# Exploring a nanobody interface with a DUF7683 protein

The target was a DUF7683 domain-containing protein from an unclassified Bradyrhizobium.

Target sequence: MNAAHRLVGYDRQTELEKFEVAIPQRFLGEIRNVVRFDRDDPKATGCYQLTSEQARRIAGMVHRDRLPNGLDFFFEAYAANLDY

Starting nanobody, numbered sequentially along the chain: QVQLQESGGGLVAAGGSLRLSCAASGNTRRILLTGWYRQAPGKERELVASIFRGGNTAYADSVKGRFTISRDNAKNTVYLAMASLKPEDTAVYYCAAIQNKQYVNGFAPESEYDYWGQGTQVTVSS

This is the structural model for those sequences.
């Protein structure tokens, strides 16, 4: 599984990563109902900024009931083989 | 509002190595993708590599295994480590960045980049 997805949160003020949860590939179909993927990106390899509601719905799929305040949330591909 | 400054170019023999730097300054909040492009004489500008804020990378096929893109968040600097250089890598190398978009693709076309550096020349002699 060389490409995985994650829900990630970056602090609005410091821009440091403060939240991350892996999103198994089996949820990608359900996530298409939450996030409109770009037509040219059907496998969601890009980086998608989320609303708070979208972030909560995705987190709920993986049983994360609470999201920290003050973060900007993204849905991102998370490759296991990042070079650095 | 973002300034990008490349450095590290120069003349190098084939088989050699160089490391390019792209320092970002100004309002650098929410830079989501930083990329390196190159333009050889008589050719169109082409993507070499890009790196997402989150660390994922993308590479052109022609440089895979030879070039590595990385970032130092403390210095607001993106690097391109180039190894096993070939005369065909001779080009002006440009740093570019995308800021504050709802969707960013690692292979985004150059028209989607908001900020560009002035370029640094890399010349690989045979």
């Amino acid at each position: 599984m060389n490409a995985a997805h994650r829900l990630v949160g970056y602090d609005r003020q410091t821009e440091l990563e403060k939240f991350e949860v892996a999103i198994p590939q089996r949820f990608l179909g359900e996530i298409r109902n939450v996030v409109r993927f770009d037509r040219d990106d059907p496998k969601a390899t890009g980086c998608y900024q989320l609303t708070s509601e979208q972030a909560r719905r995705i987190a709920g799929m993986v049983h994360r009931d609470r999201l920290p305040n003050g973060l900007d949330f993204f849905f991102e591909a998370y490759a296991a083989n990042l070079d650095y | 509002q973002v300034q990008l400054q490349e450095s590290g170019g120069g003349l190098v023999a084939a088989g050699g190595s160089l490391r390019l730097s792209c320092a970002a300054s100004g309002n650098t909040r929410r830079i989501l993708l930083t990329g390196w492009y190159r333009q050889a004489p008589g050719k169109e500008r082409e993507l070499v590599a890009s790196i997402f804020r989150g660390g994922n990378t993308a590479y052109a096929d022609s440089v895979k295994g030879r070039f590595t893109i990385s970032r130092d968040n403390a210095k607001n600097t993106v690097y391109l480590a180039m190894a096993s250089l070939k005369p065909e890598d001779t080009a002006v190398y440009y740093c570019a960045a995308i800021q504050n978009k709802q969707y960013v693709n690692g292979f985004a076309p150059e028209s989607e980049y908001d900020y560009w550096g002035q370029g640094t020349q890399v010349t690989v002699s045979s």

All structures and binding effects described here were predicted by computation, and none was measured.

## Trial 1

We began with R53I in the nanobody's CDR2 loop, and the modelled interaction got weaker. R53 had rested against target Y10 and formed a salt bridge with target E15. Isoleucine cannot pair with that carboxylate, which may explain why the variant had no reliable placement. The starting design stayed.

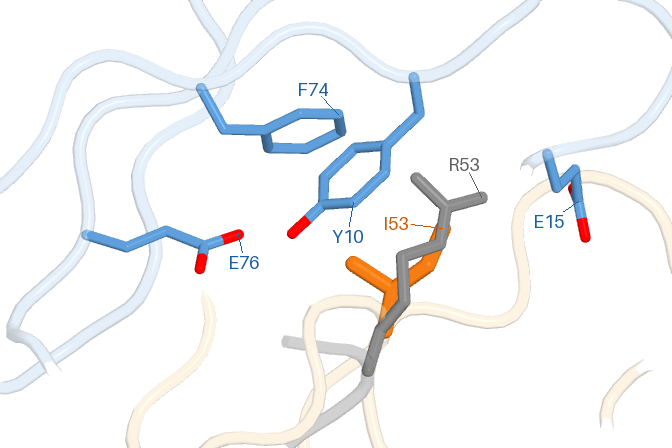
R53I is shown with the old side chain gray, the new one orange, and target Y10, E15, F74 and E76 blue. Only one of the repeated predictions is pictured each time, with dashes for its possible hydrogen bonds; the text follows the consensus of the predictions, so the two can differ.

## Trial 2

Next came R30S in CDR1, F52Y and G55K in CDR2, and Y103F in CDR3, together computed to be strongly unfavorable. Serine removed the charge that paired with target D72, and phenylalanine lacked the hydroxyl that had probably bonded to target D41. Either loss could have mattered, but with four replacements and an uncertain structure, none could be singled out.

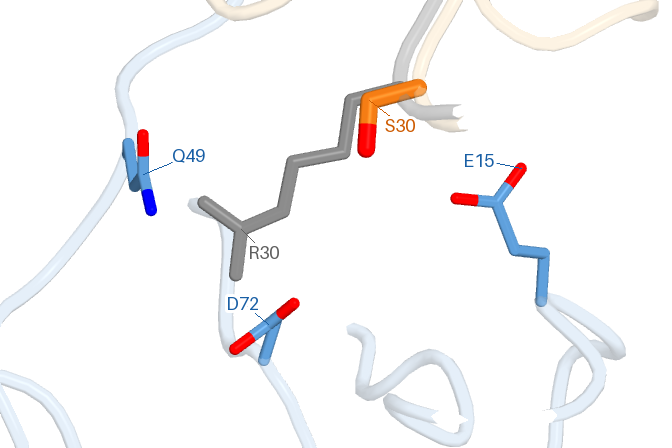
R30S is overlaid on the earlier design's pose, beside target E15, Q49 and D72.

## Trial 3

Pairing R53I with K101R in CDR3 made the nanobody far less likely to bind, by the model. The arginine facing target E15 was gone again, while K101 had only grazed target Q49. The contacts did not explain why this fared worse than R53I alone.

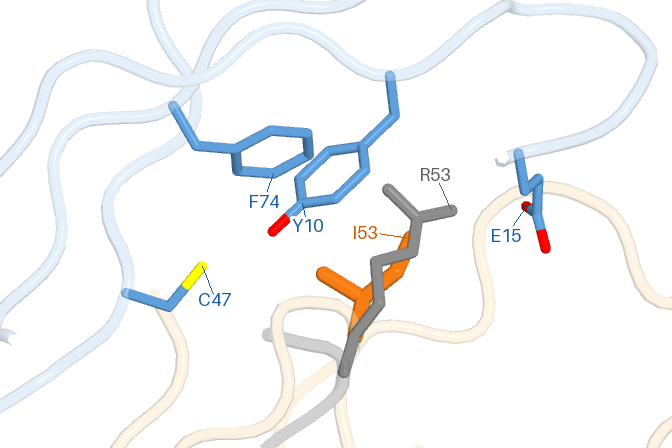
R53I appears among target Y10, E15, C47 and F74.

## Trial 4

With R53L and N56R, both in CDR2, the modelled interaction got much weaker. N56 had hydrogen-bonded to the backbone of target A77 and A79 and leaned on L82 in a target helix. A long arginine may have fitted poorly there, though losing the salt bridge to target E15 was also a plausible cause. No dependable complex emerged.

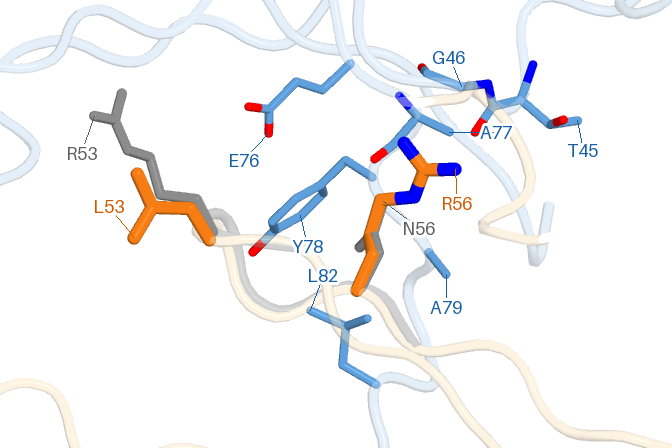
N56R and R53L are overlaid on the earlier pose, near target E76, A77, A79 and L82.

## Trial 5

T57A in CDR2, with K101R, Q102G and A108M in CDR3, was computed to be favorable. Position 102 kept its hydrogen bond to target Q49, a backbone-to-backbone link that needs no side chain. R101 only brushed that residue, A57 and M108 made no lasting contact, and binder Y103 newly touched target G46. These small shifts left the cause unclear, but all four replacements entered the best design so far.

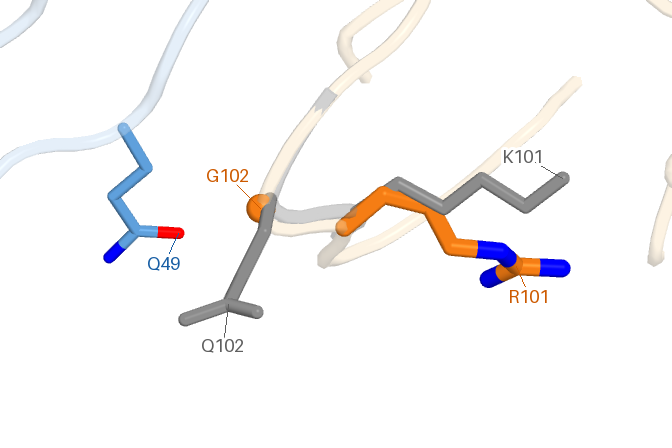
Q102G and K101R are shown beside target Q49.

## Trial 6

On that background, L32E in CDR1 and Y103N greatly weakened the modelled interaction. L32 had lain against target F74, and Y103 against target D38, D41, G46 and Y48. The variant could not be placed reliably, perhaps because a charge now faced a hydrophobic ring and a small amide had replaced a broad aromatic surface.

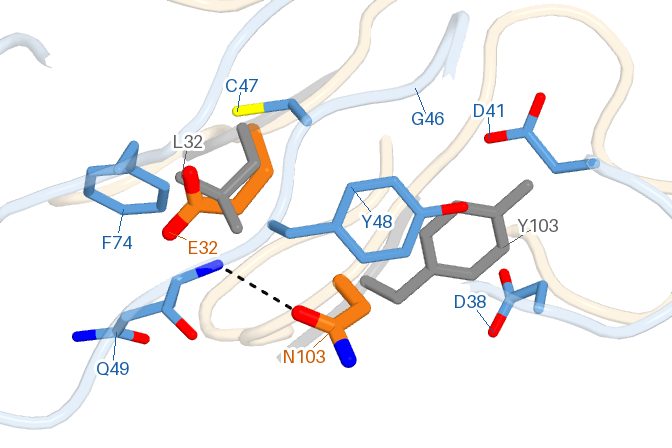
Y103N and L32E appear with target D38, D41, Y48 and F74.

## Trial 7

R30H and R53N left the nanobody far less likely to bind, by the model. The two arginines had formed salt bridges with target D72 and E15, respectively. Histidine is mostly neutral and asparagine uncharged, so both pairings were probably lost, although the new geometry was uncertain.

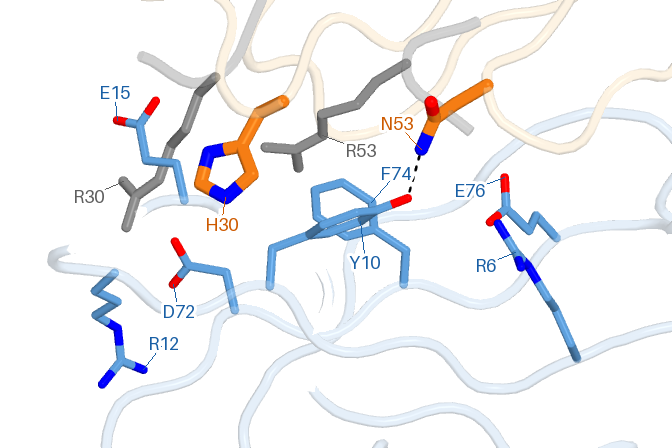
R30H and R53N are drawn near target Y10, E15, D72 and F74.

## Trial 8

The single replacement F52M strengthened the modelled interaction and was kept. Phenylalanine had contacted C47 in a target loop, whereas methionine settled against neighboring G46. Its flexible chain may have followed that loop better than a rigid ring. In CDR1, R29 gained a salt bridge to target D72 and took over from R30 as the like charge near target R12, so part of the benefit may have been indirect.

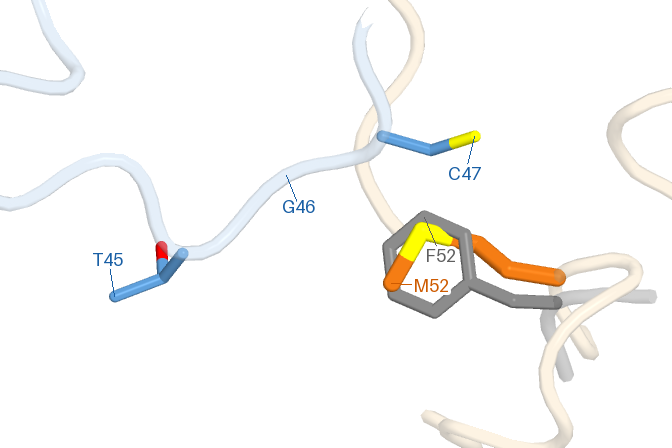
F52M is shown alongside target T45, G46 and C47.

## Trial 9

In CDR3, N100F and G102A were computed to be unfavorable against the best design so far. Alanine preserved the backbone bond to target Q49, but phenylalanine lost N100's hydrogen bond to that residue and found no stable substitute. That suggested a role for the amide, though binder R29 and R30 also lost some packing.

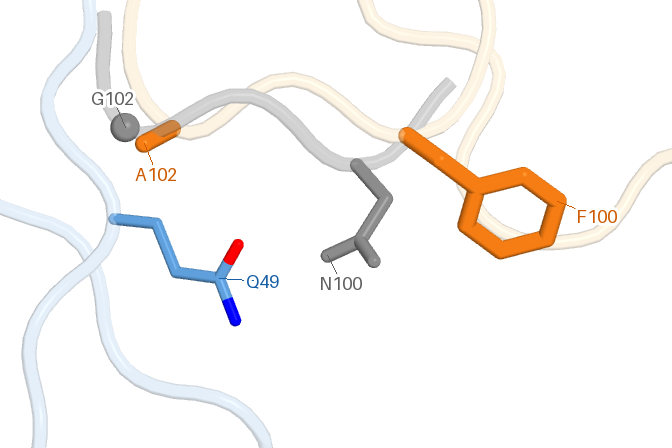
G102A and N100F appear next to target Q49.

## Trial 10

With L32I and G102Q, the nanobody was more likely to bind, by the model. Isoleucine kept the contact with target F74 and added C47, suggesting a better hydrophobic fit. The restored glutamine retained the backbone bond to target Q49. Elsewhere, binder T28 gained a hydrogen bond to target E15, while binder R30 lost one to target Q49. Both replacements were carried forward, with their separate contributions unresolved.

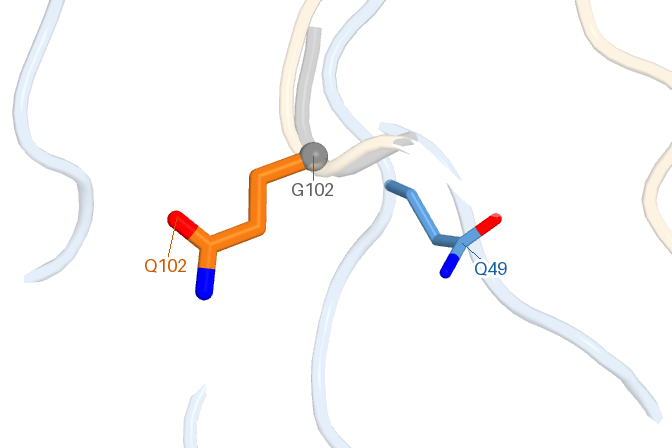
G102Q is drawn with target Q49.

## Trial 11

N100S and Q102Y were computed to be highly unfavorable. Both original residues had hydrogen-bonded to target Q49. Serine may have been too short and tyrosine awkward for the loop, but there was no trustworthy structure to test either idea.

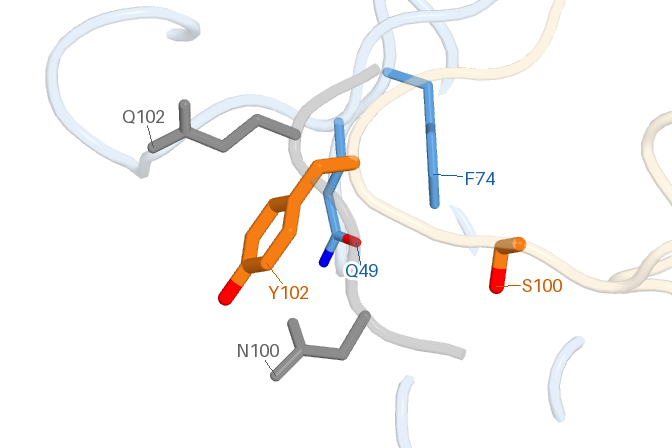
Q102Y and N100S are shown near target Q49 and F74.

## Trial 12

After A57V and Y103A, the modelled interaction became far weaker. A57 had no persistent partner, whereas Y103 had spread across target D38, D41 and Y48. Losing the ring was the likelier cause, although it was not tested alone.

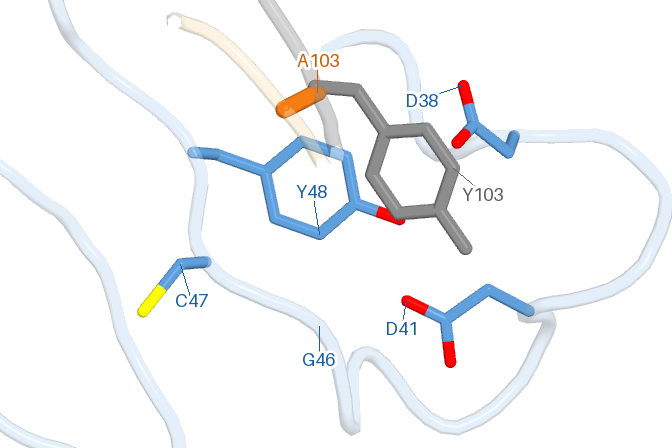
Y103A appears with target D38, D41 and Y48.

## Trial 13

The combination of T28E, R30W, N100D and Y103R made binding much less likely, by the model. It put an acid where T28 had bonded to acidic target E15, and removed R30's charge from beside target D72. It also altered the partners of target Q49 and Y48. Any of these could have contributed to the poorly defined complex.

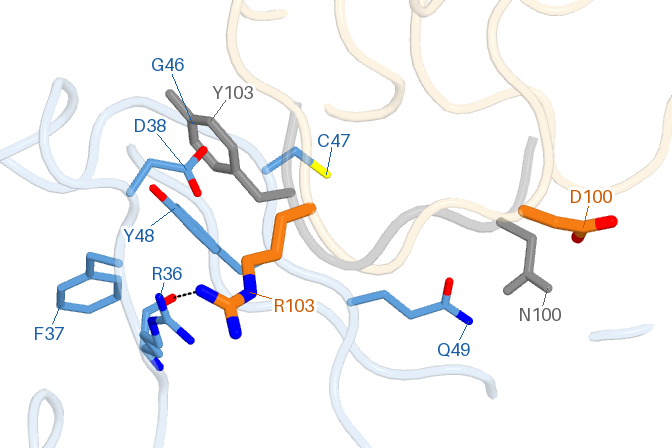
Y103R and N100D are drawn among target R36, D38, Y48 and Q49.

## Trial 14

T28K and R29K, in CDR1, weakened the modelled interaction. Position 28 lost its hydrogen bond to target E15, and K29 only skimmed the target, without arginine's salt bridge to D72. Binder R30 and I32 lost packing too. Positive charge alone was apparently insufficient here.

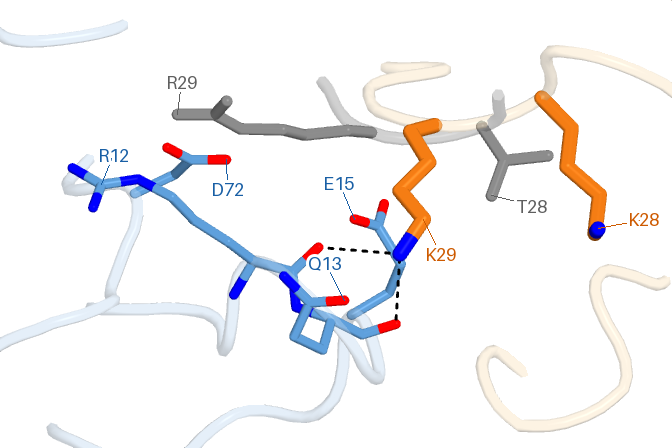
R29K and T28K appear beside target R12, Q13, E15 and D72.

## Trial 15

R29S on its own was computed to be unfavorable. Serine made a backbone hydrogen bond to target E15 but gave up the salt bridge to target D72 and the packing against it and R12. Those contacts seemed to outweigh any repulsion between binder R29 and target R12.

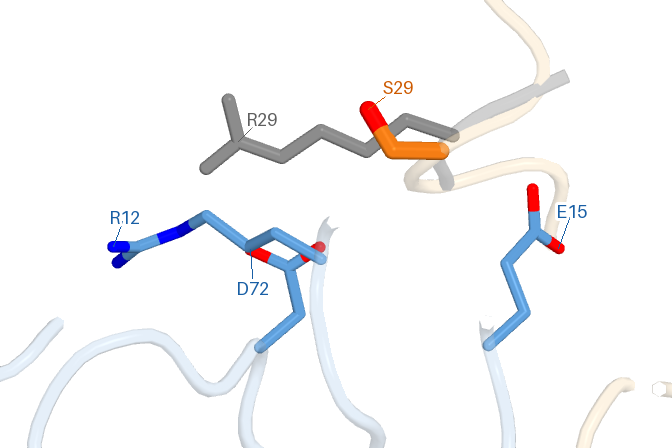
R29S is shown with target R12, E15 and D72.

## Trial 16

The modelled interaction got much weaker with R30N and Y103V. Asparagine could not supply a charge for target D72, and valine offered little surface for target D38, D41 and Y48. Both losses plausibly counted, though the variant's placement was uncertain.

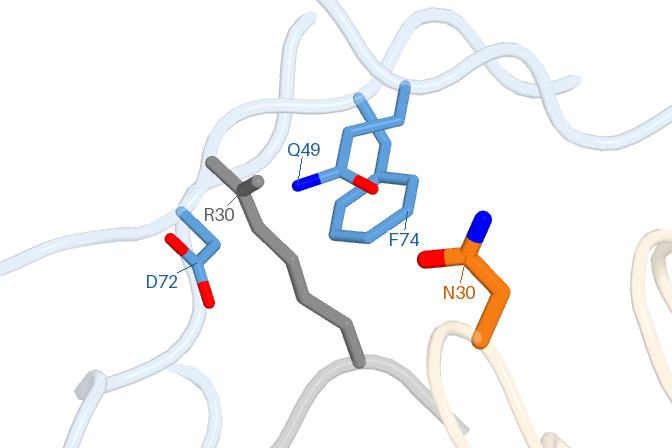
R30N is drawn near target Q49, D72 and F74.

## Trial 17

T28H and Y103H were computed to be strongly unfavorable. Histidine may have disrupted T28's bond to target E15, or offered too small a ring to replace tyrosine against target Y48. The structure was too uncertain to distinguish these explanations.

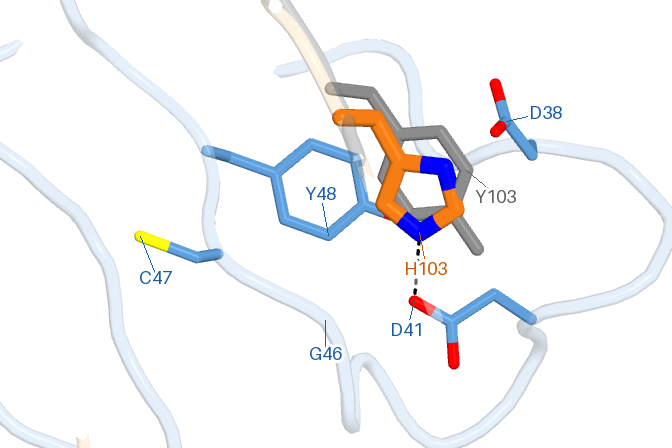
Y103H appears among target D38, D41, G46, C47 and Y48.

## What the predictions favored

The overall best design came from trial 10 and was far more likely to bind than the start, by the model. It carried L32I, F52M, T57A, K101R and A108M, and its interface was predicted with confidence.

Final sequence: QVQLQESGGGLVAAGGSLRLSCAASGNTRRIILTGWYRQAPGKERELVASIMRGGNAAYADSVKGRFTISRDNAKNTVYLAMASLKPEDTAVYYCAAIQNRQYVNGFMPESEYDYWGQGTQVTVSS

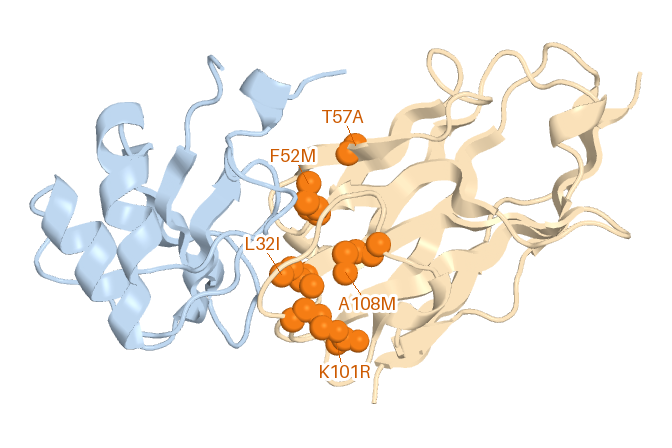
The final complex shows the target in pale blue, the binder in pale orange, and side chains changed from the start as orange spheres.

The predictions favored arginines facing the target's acids: binder R29 and R30 at D72, and binder R53, joined by framework R71, at E15. Single replacements supported R29 and R53 most directly. Around target G46, C47 and F74, nonpolar side chains suited the binder, with methionine preferred to phenylalanine at 52 and isoleucine fitting at 32.

Small, neutral polar residues supplied hydrogen bonds, from binder T28 to target E15, N56 to the target backbone at A77 and A79, and N100 to target Q49. Binder positions 102 and 104 paired backbone to backbone with target Q49 and C47, while binder Y103 covered target D38, D41 and Y48.

The predictions argued against removing the salt-bridging arginines, putting a charge at 28 or 32, or replacing N100 or Y103. Every variant lacking R30 or Y103 fared far worse, but the evidence at 28, 30, 32, 100 and 103 came only from combined replacements, so those cautions remained inferences.